Substitutions in a minibinder against a mycobacterial protein

The binder covered a surface of helices and loops, where aromatic side chains lay among polar and charged ones, on a 2,4-diaminopentanoate dehydrogenase C-terminal domain-containing protein from Mycobacterium. All structures and binding effects described here were computed rather than measured.

Target sequence: MALYASGIEPGFAADYPPLVLSTQSSSIEEIHALEIGLYDDYGVADFMSNALGFGRPLDYQPWMGFPGAIAGDWQGQLRLLADALGIQLREIRETFDRAVTNRTLNVAMGTIEAGTCAGIRMQAIGLSEDGREVIVIEHVTRLAHDVAPHWPSGIGDLSYRIVITGEPDIECTMAATLRDPRRAGIPGMTSGAGAMVATRSPAEQT

Starting binder, 73 residues: MRELVEEIIRYIRENYPDYELRIAKYRDDDGEEYVYIFPTRDDDDAFAFVVDDEDNVKVEALPPEDVPAFFRR

This is the structural model for those sequences.
Amino acid sequence: MALYASGIEPGFAADYPPLVLSTQSSSIEEIHALEIGLYDDYGVADFMSNALGFGRPLDYQPWMGFPGAIAGDWQGQLRLLADALGIQLREIRETFDRAVTNRTLNVAMGTIEAGTCAGIRMQAIGLSEDGREVIVIEHVTRLAHDVAPHWPSGIGDLSYRIVITGEPDIECTMAATLRDPRRAGIPGMTSGAGAMVATRSPAEQT
Amino acid sequence: MRELVEEIIRYIRENYPDYELRIAKYRDDDGEEYVYIFPTRDDDDAFAFVVDDEDNVKVEALPPEDVPAFFRR
Repeated sequence: MALYASGIEPGFAADYPPLVLSTQSSSIEEIHALEIGLYDDYGVADFMSNALGFGRPLDYQPWMGFPGAIAGDWQGQLRLLADALGIQLREIRETFDRAVTNRTLNVAMGTIEAGTCAGIRMQAIGLSEDGREVIVIEHVTRLAHDVAPHWPSGIGDLSYRIVITGEPDIECTMAATLRDPRRAGIPGMTSGAGAMVATRSPAEQT
Repeated sequence: MRELVEEIIRYIRENYPDYELRIAKYRDDDGEEYVYIFPTRDDDDAFAFVVDDEDNVKVEALPPEDVPAFFRR
């Protein structure tokens, strides 16, 4: 399947779930929407390597590492959430962290040597007028479950986690499992740090 | 827009020395202007840095029907 996304989508966890869960809140201090995914079956090797840095040494600079690229892709959803919650964002920041594998991995994109990138962690962070982090969209993407054990861990191969800090504190975790393994790694069926279907041309939709 | 485009070009040249760099301007149906910067090697998939007139940058994939216009000049 060809990739037709117009950008890296922030994903399902940053869409409806924070808004639905927040109906239970009398006050909200922060919303953190996480996607946690395993991309061992995702075989778009050029994107994985070039844009995300998978299989590269950490001194390689991936396309998503350009300052502002993550925020550029995700700021629209941050602002949508902020508007729905009546929060004015003063600033949007981003982070991009990478982790290596300690062992050789054999995954759909190819062989990933020990000491090269096998985990990425991206955040777009909305700051309130007083400088507090109030909305965070985060993706944690690994090529194996044992990579970066201190980063958030999910359930199975794809999970979404929404954390609302406030009154009450709310945490919701959802896991998605594809019944048809031939659809694994298809952008737009699952959200992730890879190529995603965010907007489609009319030809793609028909 | 010009300064951000120049920063992206420097980033590409510093980090992808074996990639060709192609730049195209695009104006959508609403009249909004974009600069597309393609770091390409051979016939790789069309991922681009895209800069809008508000100095936002994105990394995007292009629809297959649009890719030949950017790469086959």

The binder met this surface with its first helix, several strands and nearby loops. Each mutant was made from and compared with the reference, the best design up to that point. Residues belong to the binder unless identified as the target's.

P39Y replaced a strand 2 proline that rested against target W63. The mutant was predicted to bind more weakly and was set aside. No reliable binding pose emerged, but tyrosine may have been too bulky for the site.

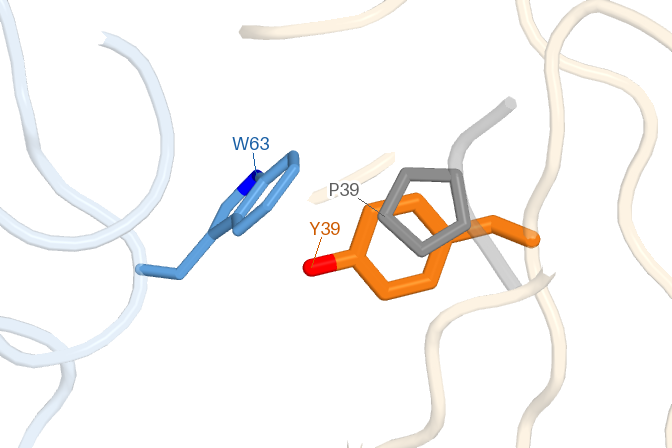
P39Y is shown near target W63, with the old side chain in gray, the new one in orange and the target in blue. Only one of the repeated predictions is pictured each time, with dashes for its possible hydrogen bonds; some don't hold up in repeat predictions, and the text doesn't count them.

P39V+N56V changed the same proline and a strand 4 asparagine that hydrogen-bonded to target Q75. Predicted binding was far weaker, and the mutant could not be placed with confidence. A valine side chain cannot form that hydrogen bond, although either substitution could have caused the decline.

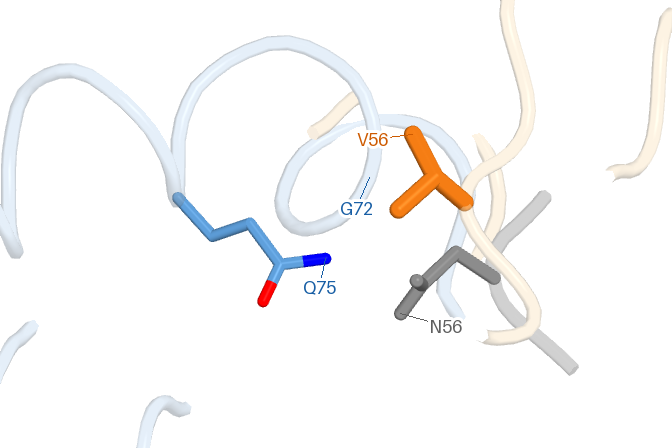
N56V is laid onto the reference pose beside target G72 and Q75.

Y16M+K58R altered a loop and strand 4. Y16 had contacted target Y60 and W63 and hydrogen-bonded to target Q61 and W63, while K58 lay against target G72 and D73. Predicted binding was essentially unchanged, so the reference stood. In a shifted pose, M16 touched only target W63 and R58 only target D73, suggesting that the tyrosine's hydrogen bonds were dispensable in this pairing.

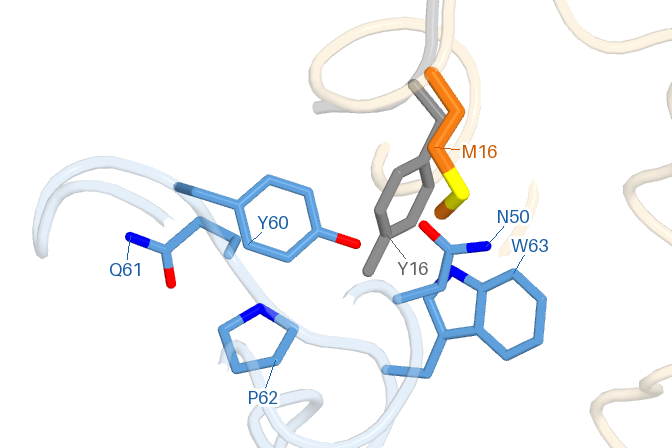
Y16M is shown with target N50, Y60, Q61, P62 and W63.

N15G+F47S removed a helix 1 side chain touching target Q61 and a strand 3 ring touching target F47 and W63. The mutant was expected to bind about as well as the reference and was not retained. G15 made no steady contact, S47 still met target W63, and the hydrogen bonds from Y16 to the target W63 backbone and from the V59 backbone to target D73 disappeared. The contacts did not explain why these losses were tolerated.

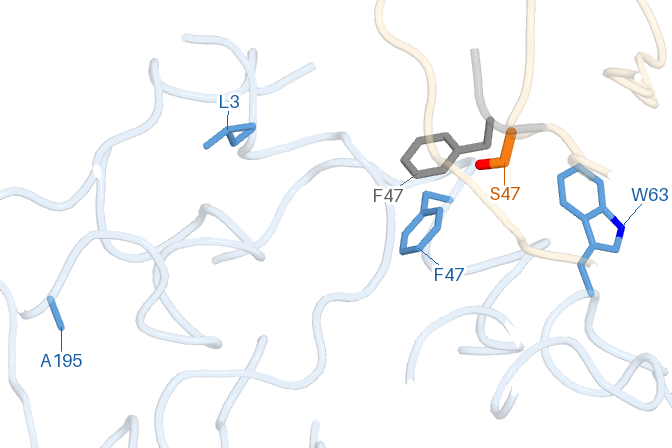
Binder F47S is shown with target L3, F47, W63 and A195.

Y11F removed the hydroxyl from a helix 1 tyrosine that lay against target Q61 and F66 and hydrogen-bonded to the backbone of target P62 and F66. This mutant was predicted to bind more tightly and became the reference. F11 kept the packing and also reached target W63, although its hydrogen bonds were gone, as was that from Y16 to the target W63 backbone. A nonpolar ring probably fitted better among the target's aromatics.

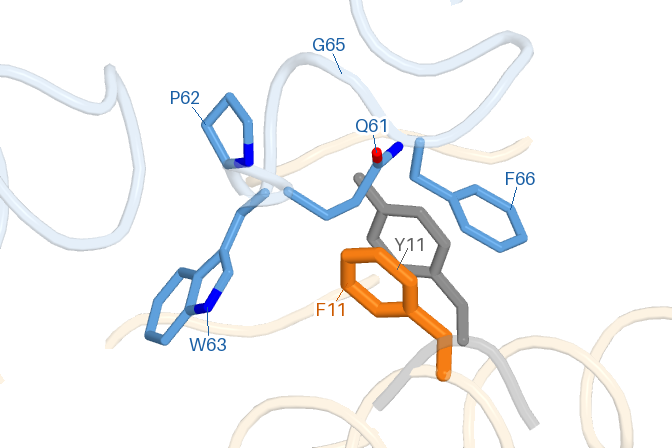
Y11F is shown with target Q61, P62, W63, G65 and F66.

A61P replaced a strand 4 alanine whose backbone hydrogen-bonded to that of target S6. Predicted binding was weaker, and alanine was kept. P61 only grazed target A5 and S6, though Y16 regained its bond to the target W63 backbone. Proline lacks an amide hydrogen and restricts the backbone, which likely disrupted the pairing with target S6.

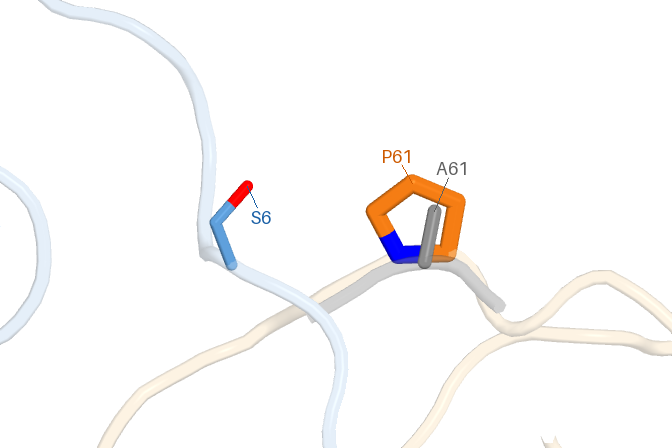
A61P is shown beside target S6.

F47L exchanged the ring lying against target F47 and W63 for a smaller aliphatic side chain. The mutant was expected to be a stronger binder, and the substitution was carried forward. L47 kept both partners, while the V59 backbone lost its hydrogen bond to target D73. Leucine may have fitted the space more comfortably, but the contacts showed no clear cause.

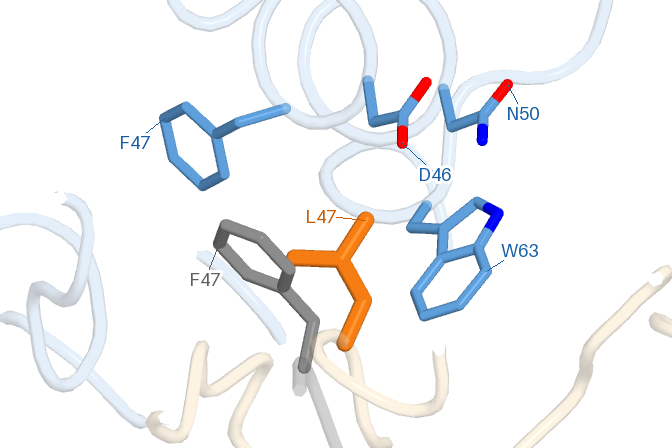
Binder F47L is shown with target D46, F47, N50 and W63.

L47T+K58S changed that leucine, still against target F47 and W63, and the lysine touching target G72. Predicted binding was stronger, and both substitutions entered the reference. T47 preserved the packing and hydrogen-bonded to target D46, as did the A46 backbone, whereas S58 only brushed target A69 and D73. Y19 gained packing against target N50 and the acidic D44 no longer lay close to target D46, but Y16 lost hydrogen bonds to target Y60 and W63. Better polar partners for target D46 plausibly helped, although neither substitution was tested alone.

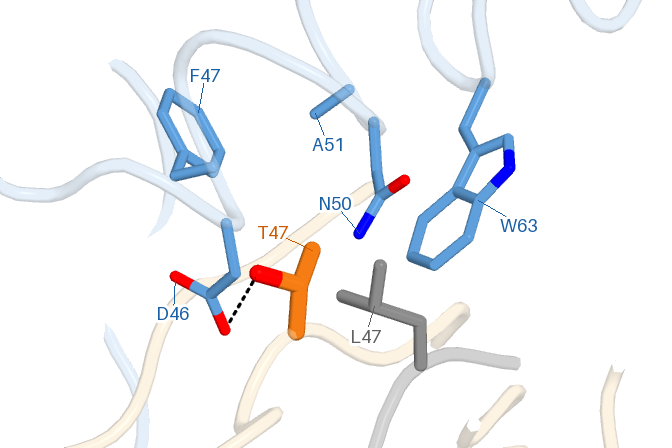
L47T is shown with target D46, F47, N50, A51 and W63.

P39A+T47I replaced the proline on target W63 and the threonine that engaged target D46, F47 and W63. The mutant was predicted to bind far more weakly and was discarded. Both new side chains touched only target W63. The hydrogen bonds to target D46 and the packing of Y19 on target N50 vanished, and D44 again approached target D46. Y16 recovered its bonds to target Y60 and W63, and R41 no longer lay near the like-charged target R56. Losing either the threonine hydroxyl or the proline's rigidity may have outweighed those gains.

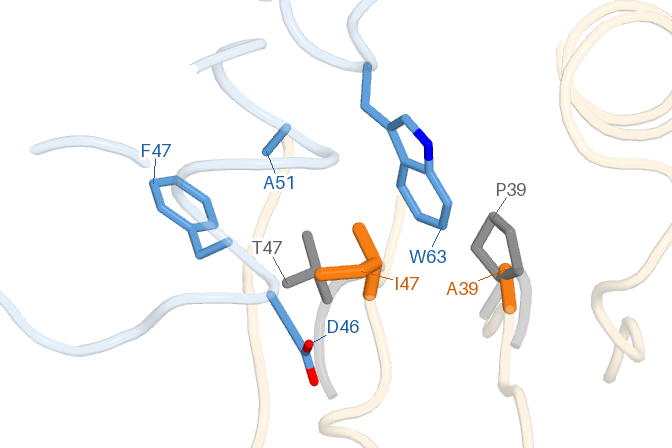
P39A and T47I are shown with target D46, F47, A51 and W63.

Y36E+V59S changed a strand 2 tyrosine in marginal contact with target A5 and a strand 4 valine seated on target W63 and M64. Predicted binding was much weaker, with no dependable pose, and the reference stood. Serine may have been a poor partner for that nonpolar patch, but the added charge at position 36 could also have contributed.

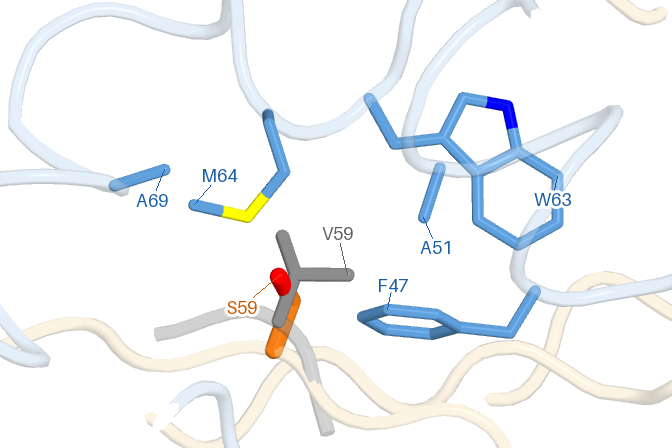
V59S is laid onto the reference pose near target F47, A51, W63, M64 and A69.

F11V+N56E replaced the ring then resting on target F66 and the asparagine bonded to target Q75. This mutant was expected to be a far weaker binder and was dropped. Its pose was uncertain. Valine may have been too short to reach the target's aromatics, or glutamate may have been a poor substitute for the amide.

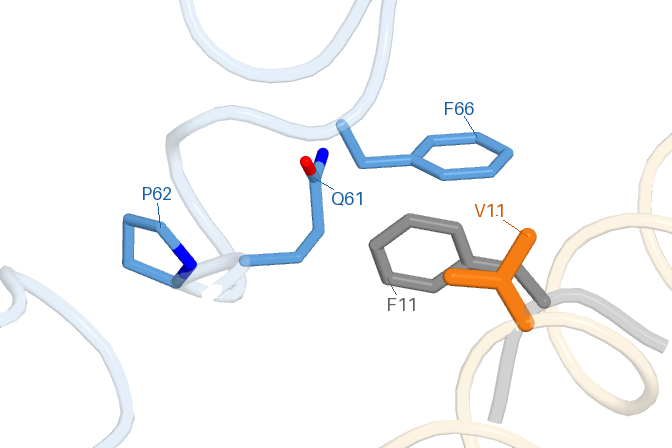
F11V is shown with target Q61, P62 and F66.

Y16F+A61E altered the tyrosine that touched target Y60, Q61 and W63 and bonded to the target Q61 backbone, along with the alanine that met target S6 and F47. Predicted binding stayed about the same, and neither substitution was kept. F16 still lay against target Y60 and W63. E61 retained the alanine's contacts and reached target V44, but its charge near target D46 may have offset the added packing.

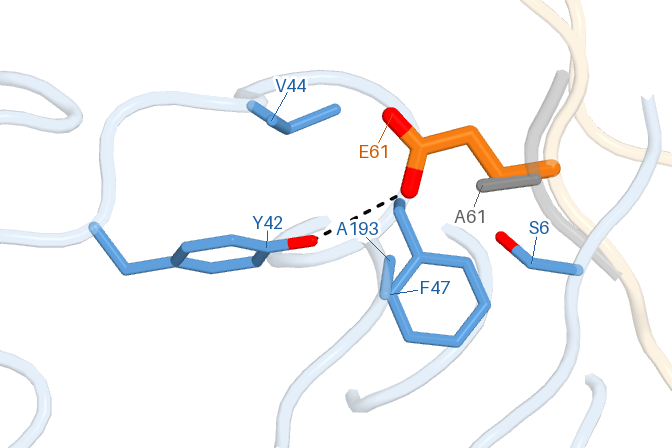
A61E is shown with target S6, Y42, V44, F47 and A193.

F49Y added a hydroxyl to a strand 3 ring nestled against target W63 and F66. The mutant was predicted to bind more weakly, so phenylalanine remained. Y49 kept both contacts and hydrogen-bonded to the target W63 backbone, while Y19 lost its packing on target N50. The new bond perhaps failed to repay the cost of burying a polar group.

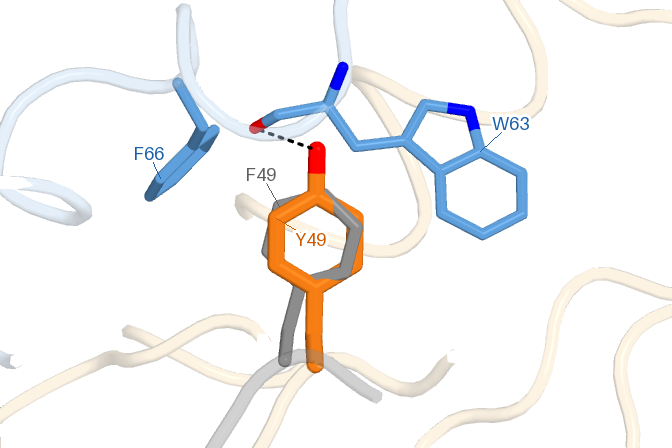
F49Y is shown with target W63 and F66.

L4R+R41H replaced a helix 1 leucine touching target F66 and a loop arginine close to target R56. Predicted binding was stronger, making this mutant the reference. R4 hydrogen-bonded to the target P67 backbone, and H41 had no persistent contact. Y16 regained its bond to target Y60 and P63 met target Y4, while V57 left target G68. The new contacts, relief of charge repulsion, or both could have accounted for the gain.

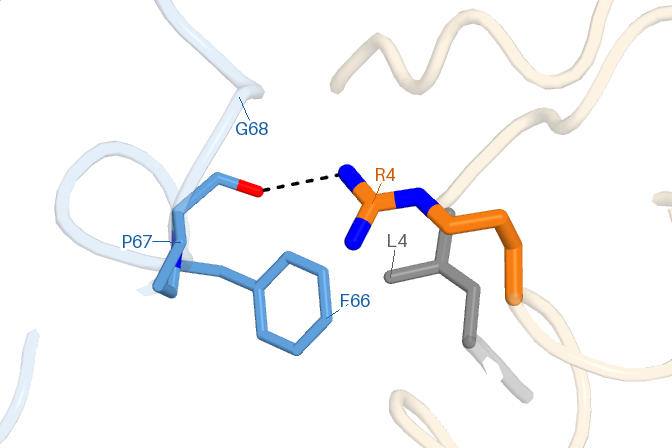
L4R is shown with target F66, P67 and G68.

Y16W enlarged the loop residue that lay against target Y60 and W63 and hydrogen-bonded to target Y60 and the target Q61 backbone. The mutant was expected to be a weaker binder and was not adopted. W16 touched target Y60, Q61 and W63 without those bonds, and Y19 lost its packing on target N50 and a hydrogen bond to target R56. Because methionine and phenylalanine had been tolerated in paired substitutions, bulk was a likelier cause than the missing hydroxyl.

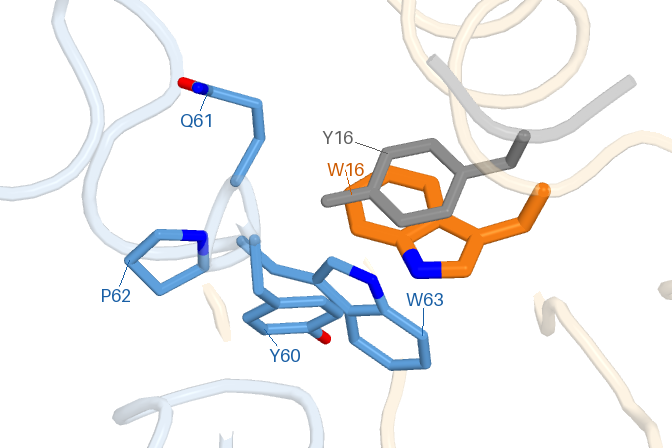
Y16W is shown with target Y60, Q61, P62 and W63.

The best design carried L4R+Y11F+R41H+F47T+K58S. It was predicted to bind far more tightly than the starting binder, and its interface was modelled with confidence.

Final binder: MRERVEEIIRFIRENYPDYELRIAKYRDDDGEEYVYIFPTHDDDDATAFVVDDEDNVSVEALPPEDVPAFFRR

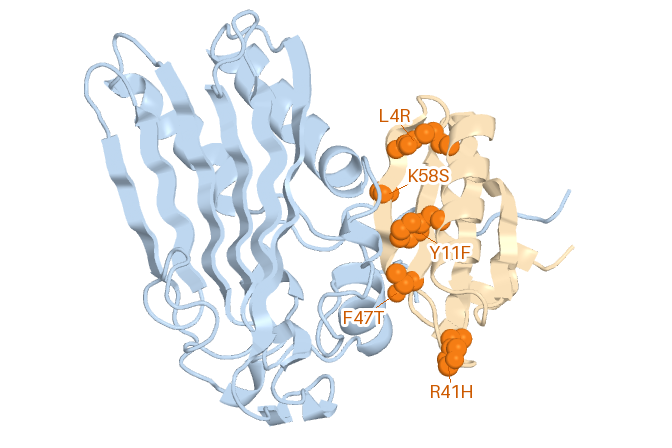
The final complex is shown with the target in pale blue, the binder in pale orange and the side chains that differ from the start as orange spheres.

Overall, the predictions favored nonpolar coverage of target W63, M64 and F66, with phenylalanines at binder positions 11 and 49, proline at 39 and aliphatic side chains at 8, 57 and 59. Around that core, the favored design had threonine at 47 to combine packing with a hydrogen bond to target D46, tyrosines at 16 and 19, and asparagine at 56 facing target Q75. It also had arginine at 4 reaching the target backbone, and histidine in place of the arginine near target R56. Evidence for positions 4, 41, 56, 58 and 59, and for threonine at 47, came only from paired substitutions, while positions 8, 19 and 57 were never varied. Single substitutions argued against a ring hydroxyl at 11 or 49, tyrosine at 39, tryptophan at 16 and proline at 61.